# Substitutions in a nanobody against a bacterial nucleotidyltransferase domain

An aspartate stood out on one helix of the target, its negative charge close to the greasy side chains of a methionine and an isoleucine. With neighbouring strands, this helix formed the site addressed by a nanobody. The target was a nucleotidyltransferase domain-containing protein from the Terrabacteria group, possibly represented by a single domain. All structures and outcomes below were computed, and none was verified by experiment.

Target sequence: MGPVLTPAIDALPDAMDRLIAAFDPIRIVMFGSHARGDARPDSDLDLLVVVPRMPDKRELAAAMLRSLRGIPANIEVIPTDPAEIARRGDMPGDVLRAALREGRTVYERSR

Starting nanobody: QVQLQESGGGLVQAGGSLRLSCAASGNISGIYMMGWYRQAPGKEREFVAAIYSTGFILYADSVKGRFTISRDNAKNTVYLQMNSLKPEDTAVYYCASNGRRYWGQGTQVTVSS

Predicted complex (target, then binder):
């Protein structure tokens, strides 16, 4: 097992800039252990990225991960949009509900 | 076309304090984050602290509890209060905005033992 070159939380500013520049999201929410305050040095950075419209969730997730290529940190990205939030944002056991309830908004588009 | 200007660096004894400033000018309406990175000789530039327009604040583990980032929106300026300085904090400190997109010229901080 090789060393972690950069703790994931330290990569948040770079990751956010790339996601904002490429996808123009409405909002980015950090969730998981870093949002709860119980992250360990090797914990993944978990980001919910809210875009205006998401025709294909898998394709968008792959595009977002590609935009983060080269960042020496473990970053997980879940894309979503307002329609999916309306459908699934309050379903028990759904990662979307957990992220929206326990997450911290780190970016929000100005009107 | 964002310009970032750092000030406040210098030489200080271990255990001492310094306050860095970074003033932003130019096309500042698109700034959603301002922060600090540092680079010691022979090492890569590393993250130190950031403040986001949402009010979210982030610190590297190595500086938590010793450094405080703050913002004066009227002056478009962020500050880094550095307390309990150690020789390991010796570096050129760079102001940055929007992640790694815009950089200042850097200001030297030297902490003597």
């Amino acid at each position: 097992m090789g060393p972690v070159l950069t703790p994931a939380i330290d990569a948040l500013p770079d990751a956010m800039d790339r996601l904002i520049a490429a996808f123009d999201p409405i909002r980015i929410v950090m969730f998981g252990s870093h949002a709860r305050g119980d992250a360990r040095p090797d914990s993944d950075l978990d980001l919910l990225v809210v875009v205006p419209r998401m025709p294909d969730k898998r394709e968008l997730a792959a595009a977002m991960l590609r935009s983060l290529r080269g960042i020496p940190a473990n970053i997980e990205v879940i894309p979503t949009d307002p329609a999916e939030i309306a459908r699934r944002g309050d379903m028990p056991g759904d990662v979307l509900r957990a992220a929206l309830r326990e997450g911290r908004t780190v970016y929000e588009r100005s009107r | 076309q964002v310009q970032l200007q750092e000030s406040g660096g210098g030489l200080v004894q271990a255990g001492g304090s310094l306050r860095l400033s970074c003033a932003a000018s130019g096309n500042i309406s698109g700034i959603y984050m301002m922060g600090w990175y540092r680079q010691a000789p022979g090492k890569e530039r590393e993250f130190v602290a950031a403040i986001y327009s949402t009010g979210f604040i982030l610190y590297a583990d190595s500086v938590k509890g010793r450094f405080t980032i703050s913002r004066d929106n009227a002056k478009n300026t962020v500050y880094l209060q550095m307390n309990s300085l150690k020789p390991e904090d010796t570096a050129v400190y760079y102001c940055a905005s929007n992640g790694r997109r815009y950089w200042g010229q850097g200001t030297q901080v030297t902490v003597s033992s």

Numbering ran sequentially along each chain, without an antibody scheme. In the starting model, the binder's CDR1 and CDR3 loops met the target helix around P13, D14 and D17, while CDR2 reached across to strand residues R104 to Y107. Each mutant was built on the best design so far, called the working design, and compared with it.

## 1. Y52->F

With Y52->F in CDR2, the mutant was predicted to outperform the starting design as a binder. Tyrosine had rested against target M16, and phenylalanine reached L12 as well. Removing the hydroxyl probably suited these nonpolar neighbours. Binder Y32 also gained contact with target M16, while binder T54 moved its hydrogen bond from the backbone of target V106 to that of T105, against which it now packed. This mutant became the working design.

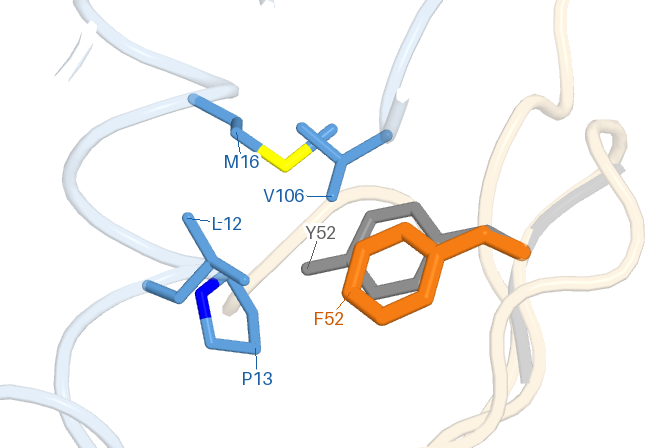
Y52->F near target L12, P13, M16 and V106, with the old side chain in gray, the new one in orange and target residues in blue. Dashes in these pictures mark polar contacts in a single prediction; the discussion ignores those that don't recur across predictions.

## 2. F56->L

Predicted binding after F56->L was far worse than that of the working design. This CDR2 phenylalanine had spanned target L12, M30, R104 and V106, whereas leucine reached only V106. Although hydrophobic, leucine apparently lacked the breadth to cover a patch shared by helix and strands. F56 was retained.

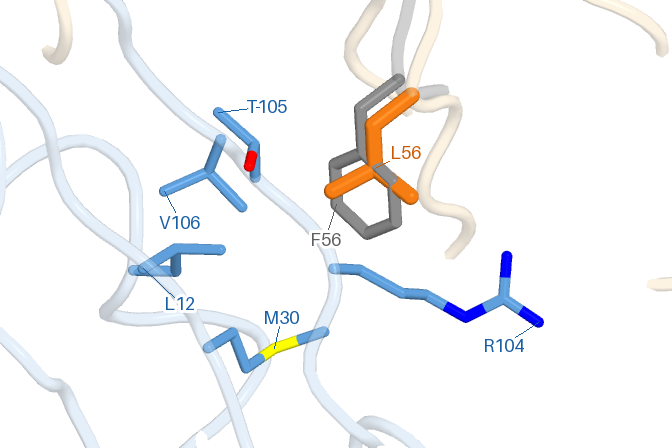
F56->L with target L12, M30, R104, T105 and V106.

## 3. G99->A

In the presence of G99->A, modelled binding appeared diminished. The CDR3 glycine had only grazed target P13, D14 and D17. Alanine packed against P13 and D17, but the neighbouring binder residue R100 lost contact with target D14. Even a methyl group may have displaced the loop, and glycine was kept.

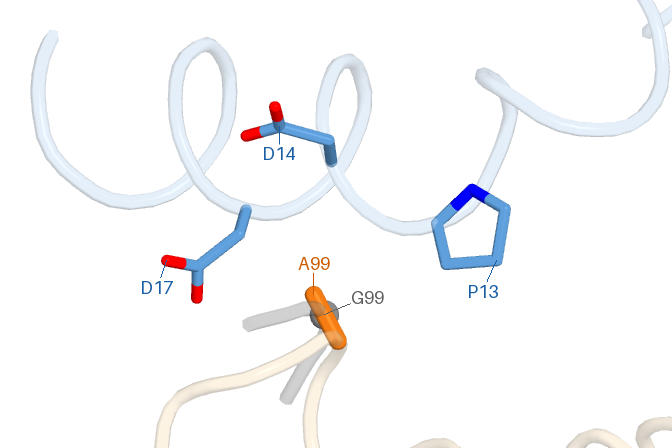
G99->A beside target P13, D14 and D17.

## 4. G99->R

With G99->R, the binder was predicted to hold the target much less tightly. Despite its opposite charge, arginine merely brushed target D17. Binder F47, L58 and R101 also lost packing against target P13, L12 and D17, respectively. Such scattered losses suggested that the bulky side chain had shifted the whole binder. The mutant was discarded.

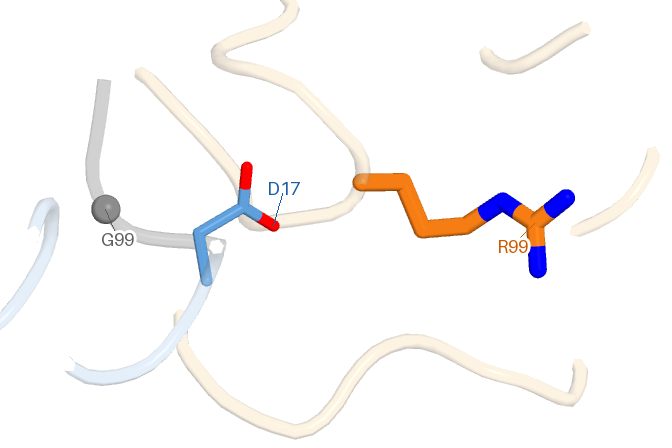
G99->R near target D17, with the old binder superimposed on the new pose.

## 5. Y32->H

Once Y32->H was made in CDR1, binding was expected to be far better. Tyrosine had packed against target M16, D17, I20 and Y107, hydrogen bonding to both the side chain and backbone of D17. Histidine gave up the M16 contact and the backbone bond but kept the rest, and binder F52 gained contact with target P13.

The compact imidazole may have fitted beside the aspartate more comfortably, although the contacts alone did not explain so large a gain. The working design now carried both F52 and H32.

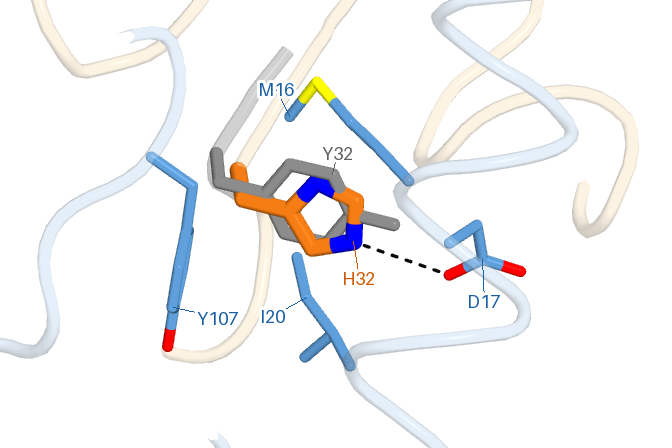
Y32->H among target M16, D17, I20 and Y107.

## 6. R101->K

R101->K greatly impaired predicted binding. The CDR3 arginine had packed against target D17 and formed a salt bridge with it, but lysine scarcely reached that residue. Binder H32 lost its D17 packing too, F47 exchanged target D10 and P13 for I9, and F52 picked up target V106. Charge alone seemed insufficient, perhaps because arginine's longer reach and flat guanidinium group pair better with a carboxylate. R101 stayed.

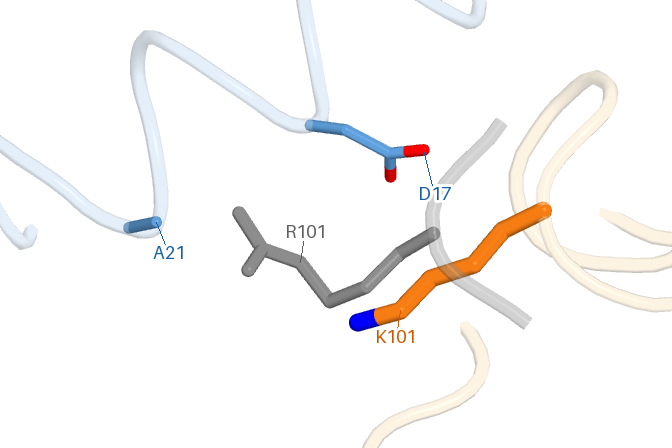
R101->K with target D17 and A21.

## 7. F52->N

With F52->N, the working design was predicted to remain much the better binder, and it was kept. Phenylalanine had lain against target L12, P13 and M16. The asparagine mutant could not be placed reliably, so its contacts were unknown. A small polar amide was plausibly a poor match for this nonpolar surface, consistent with the earlier preference for phenylalanine over tyrosine.

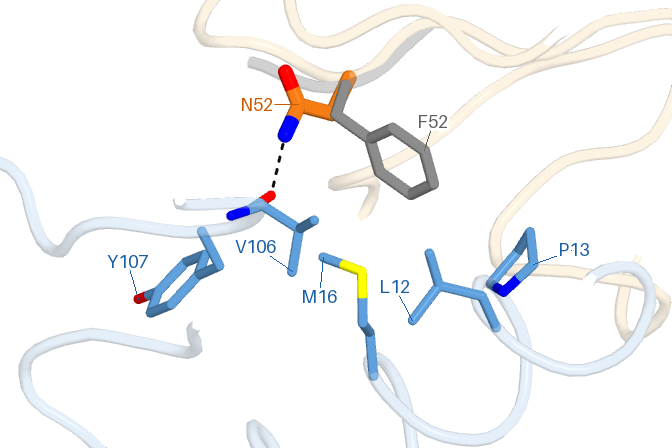
F52->N near target L12, P13, M16, V106 and Y107.

## 8. H32->E

Computed binding after H32->E fell far below that of the working design. Glutamate kept contact with target Y107 but lost histidine's packing against D17 and I20, along with the hydrogen bond to D17. Unlike histidine or tyrosine, it offered no ring and normally no hydrogen-bond donor, and its charge probably repelled the aspartate. H32 was retained.

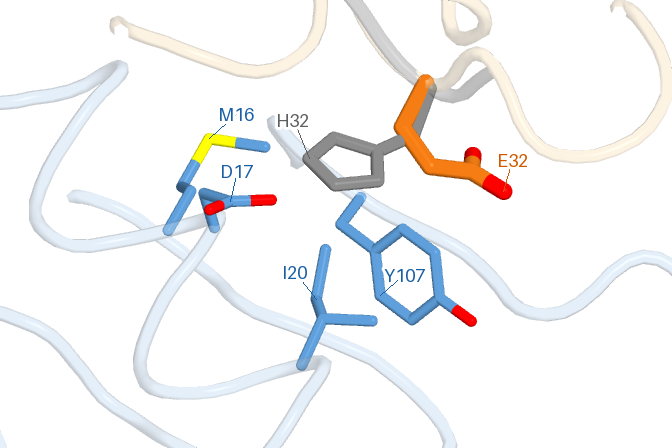
H32->E among target M16, D17, I20 and Y107.

## 9. R100->N

In the presence of R100->N, predicted binding was sharply diminished. This CDR3 arginine had rested on target D14, which the shorter asparagine hardly reached. No salt bridge had been modelled here, but losing a positive charge near an acidic residue could still have been costly. The substitution was dropped.

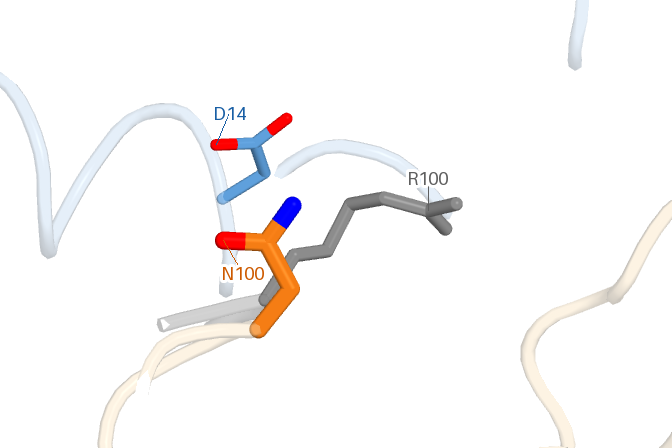
R100->N beside target D14.

## 10. R101->I

With R101->I, the binder appeared in the model to bind much less tightly. Isoleucine made no lasting target contact, forfeiting the salt bridge and packing with target D17. The backbone of binder G99 gained a hydrogen bond to D17, while binder F52 lost target P13. The new bond evidently could not replace the charged pair, and arginine was kept.

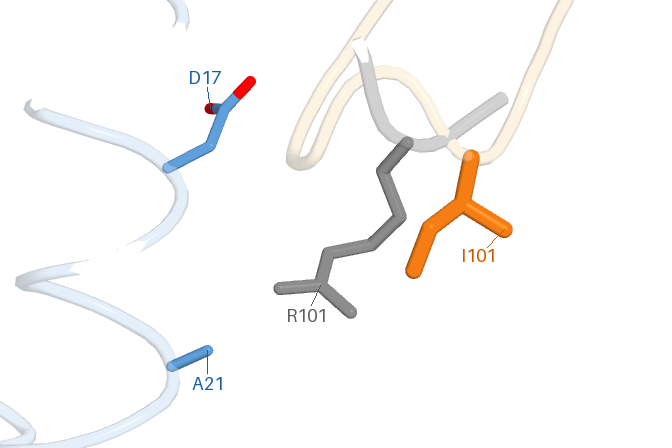
R101->I with target D17 and A21.

## 11. G99->K

When G99->K was made, binding was predicted to be far poorer. Lysine packed against target D17, which glycine had only skimmed, but binder H32 lost both its hydrogen bond and its packing there. Binder F47 also left target P13. In exchange, binder F52 reached target V106 and R100 hydrogen bonded to the backbone of target D10. Lysine seemed to crowd out an established partner of D17, and it was not adopted.

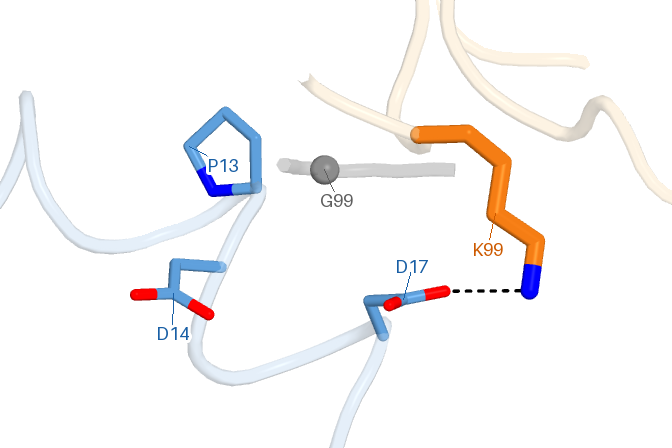
G99->K beside target P13, D14 and D17.

## 12. R100->Y

R100->Y markedly weakened computed binding. Tyrosine packed against target D14 just as arginine had, so the contacts did not account for the result. Together with the asparagine mutant, it suggested that positive charge mattered beyond simply touching the aspartate. The working design was unchanged.

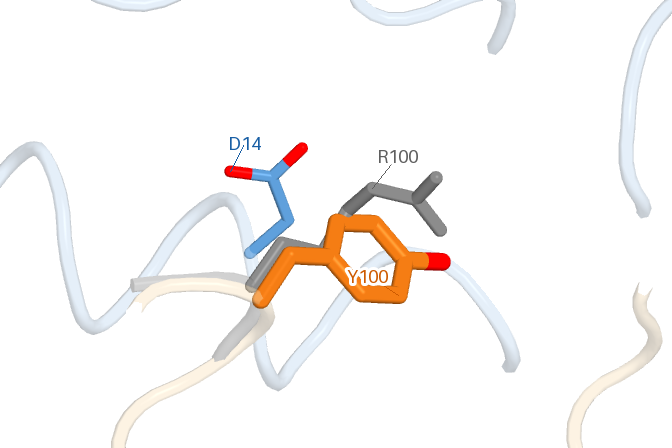
R100->Y beside target D14.

## 13. T54->H

After T54->H in CDR2, the mutant was expected to trail the working design by a wide margin. Threonine had packed against target T105, V106 and Y107 and hydrogen bonded to the T105 backbone. Histidine lost that bond and lay against Y107 and E108 instead. The ring was probably too large to sit where the small hydroxyl had met the strand. T54 was retained.

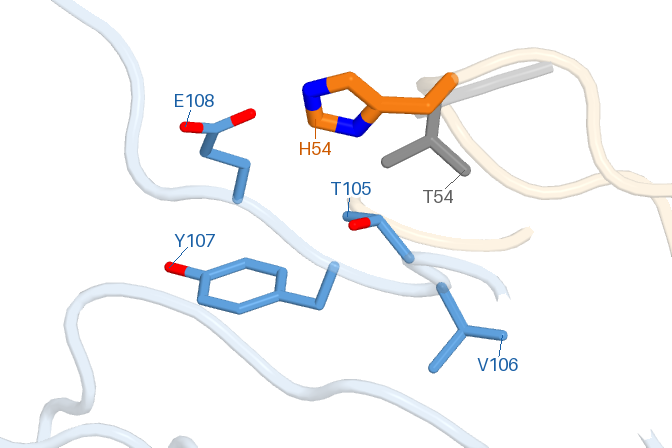
T54->H along target T105, V106, Y107 and E108.

## 14. G99->S

Modelled binding after G99->S was far worse than that of the working design. Serine turned glycine's glancing contacts with target P13, D14 and D17 into packing, but binder F52 lost P13 and binder R101 lost its packing on D17. As with the other replacements here, a side chain seemed to disturb contacts elsewhere, through crowding or altered loop geometry. Glycine remained.

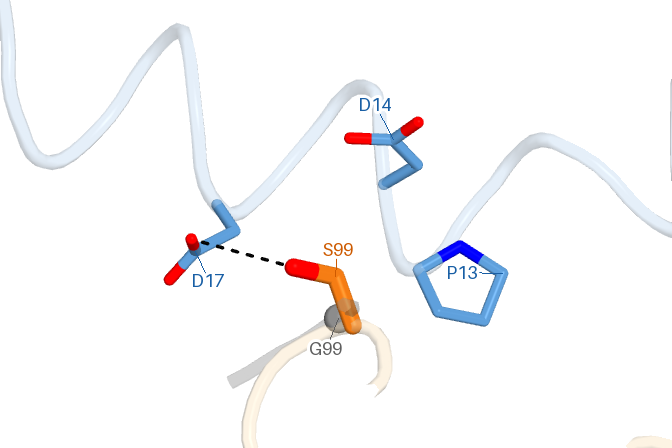
G99->S beside target P13, D14 and D17.

## 15. R100->L

In the presence of R100->L, binding appeared greatly reduced in the prediction. Leucine lost arginine's contact with target D14 and found no stable alternative. Like asparagine and tyrosine, it lacked the positive charge that probably suited this acidic stretch of helix. It was not carried forward.

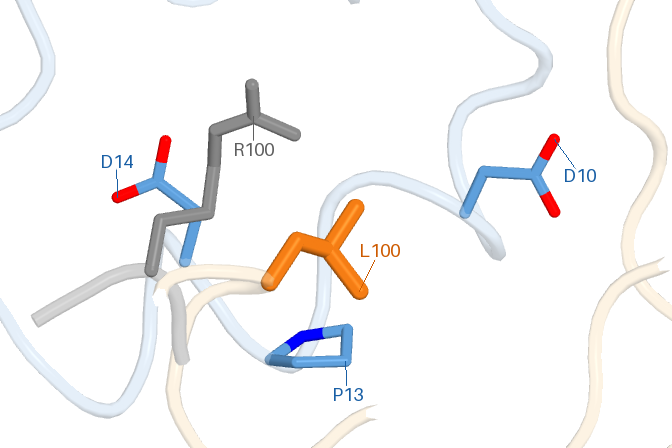
R100->L near target D10, P13 and D14.

## 16. R101->Y

With R101->Y, the binder was computed to bind far less tightly. Tyrosine gave up the salt bridge with target D17 and made no persistent contact. Binder H32 lost its packing on D17, and binder F47 and F52 both lost target P13. The arginine may therefore have helped seat the wider interface, and it was kept.

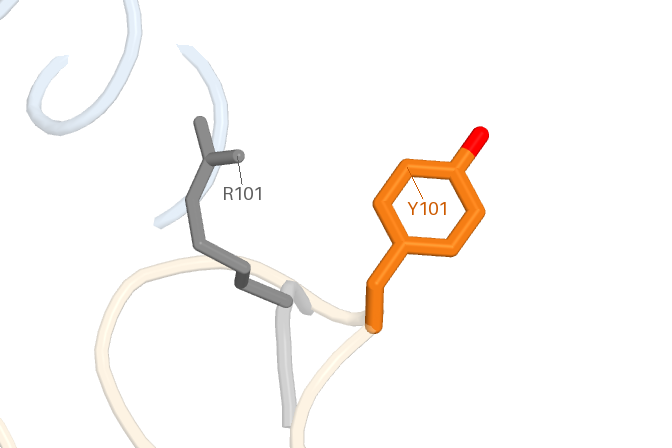
R101->Y, with the old binder superimposed on the new pose and no target residue close enough to draw.

## The final design and the demands of the site

The best design combined Y32->H/Y52->F. It was predicted to bind far better than the starting nanobody, and its interface was modelled with confidence.

Final nanobody: QVQLQESGGGLVQAGGSLRLSCAASGNISGIHMMGWYRQAPGKEREFVAAIFSTGFILYADSVKGRFTISRDNAKNTVYLQMNSLKPEDTAVYYCASNGRRYWGQGTQVTVSS

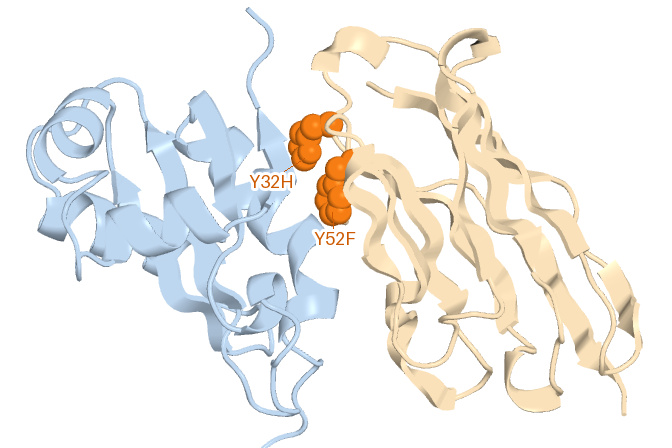
The final complex, with the target in pale blue, the binder in pale orange and the side chains that differ from the start as orange spheres.

Around target D17, the predictions favored histidine at binder position 32 for a hydrogen bond and arginine at 101 for a salt bridge. They also favored arginine at 100 beside target D14, and glycine at 99, where every side chain tried was detrimental.

On the more hydrophobic side, they favored phenylalanine at binder position 52 over target L12, P13 and M16, and at 56 against target M30, R104 and V106. A small threonine at 54 tied the binder to the strand backbone. Binder M33, F47 and L58 added packing along the helix but were never varied.

The changes to avoid, according to the predictions, were an acid facing target D17, replacement of either contacting CDR3 arginine (even by lysine at 101), added bulk at binder positions 54 or 99, and smaller or more polar substitutes for the CDR2 phenylalanines.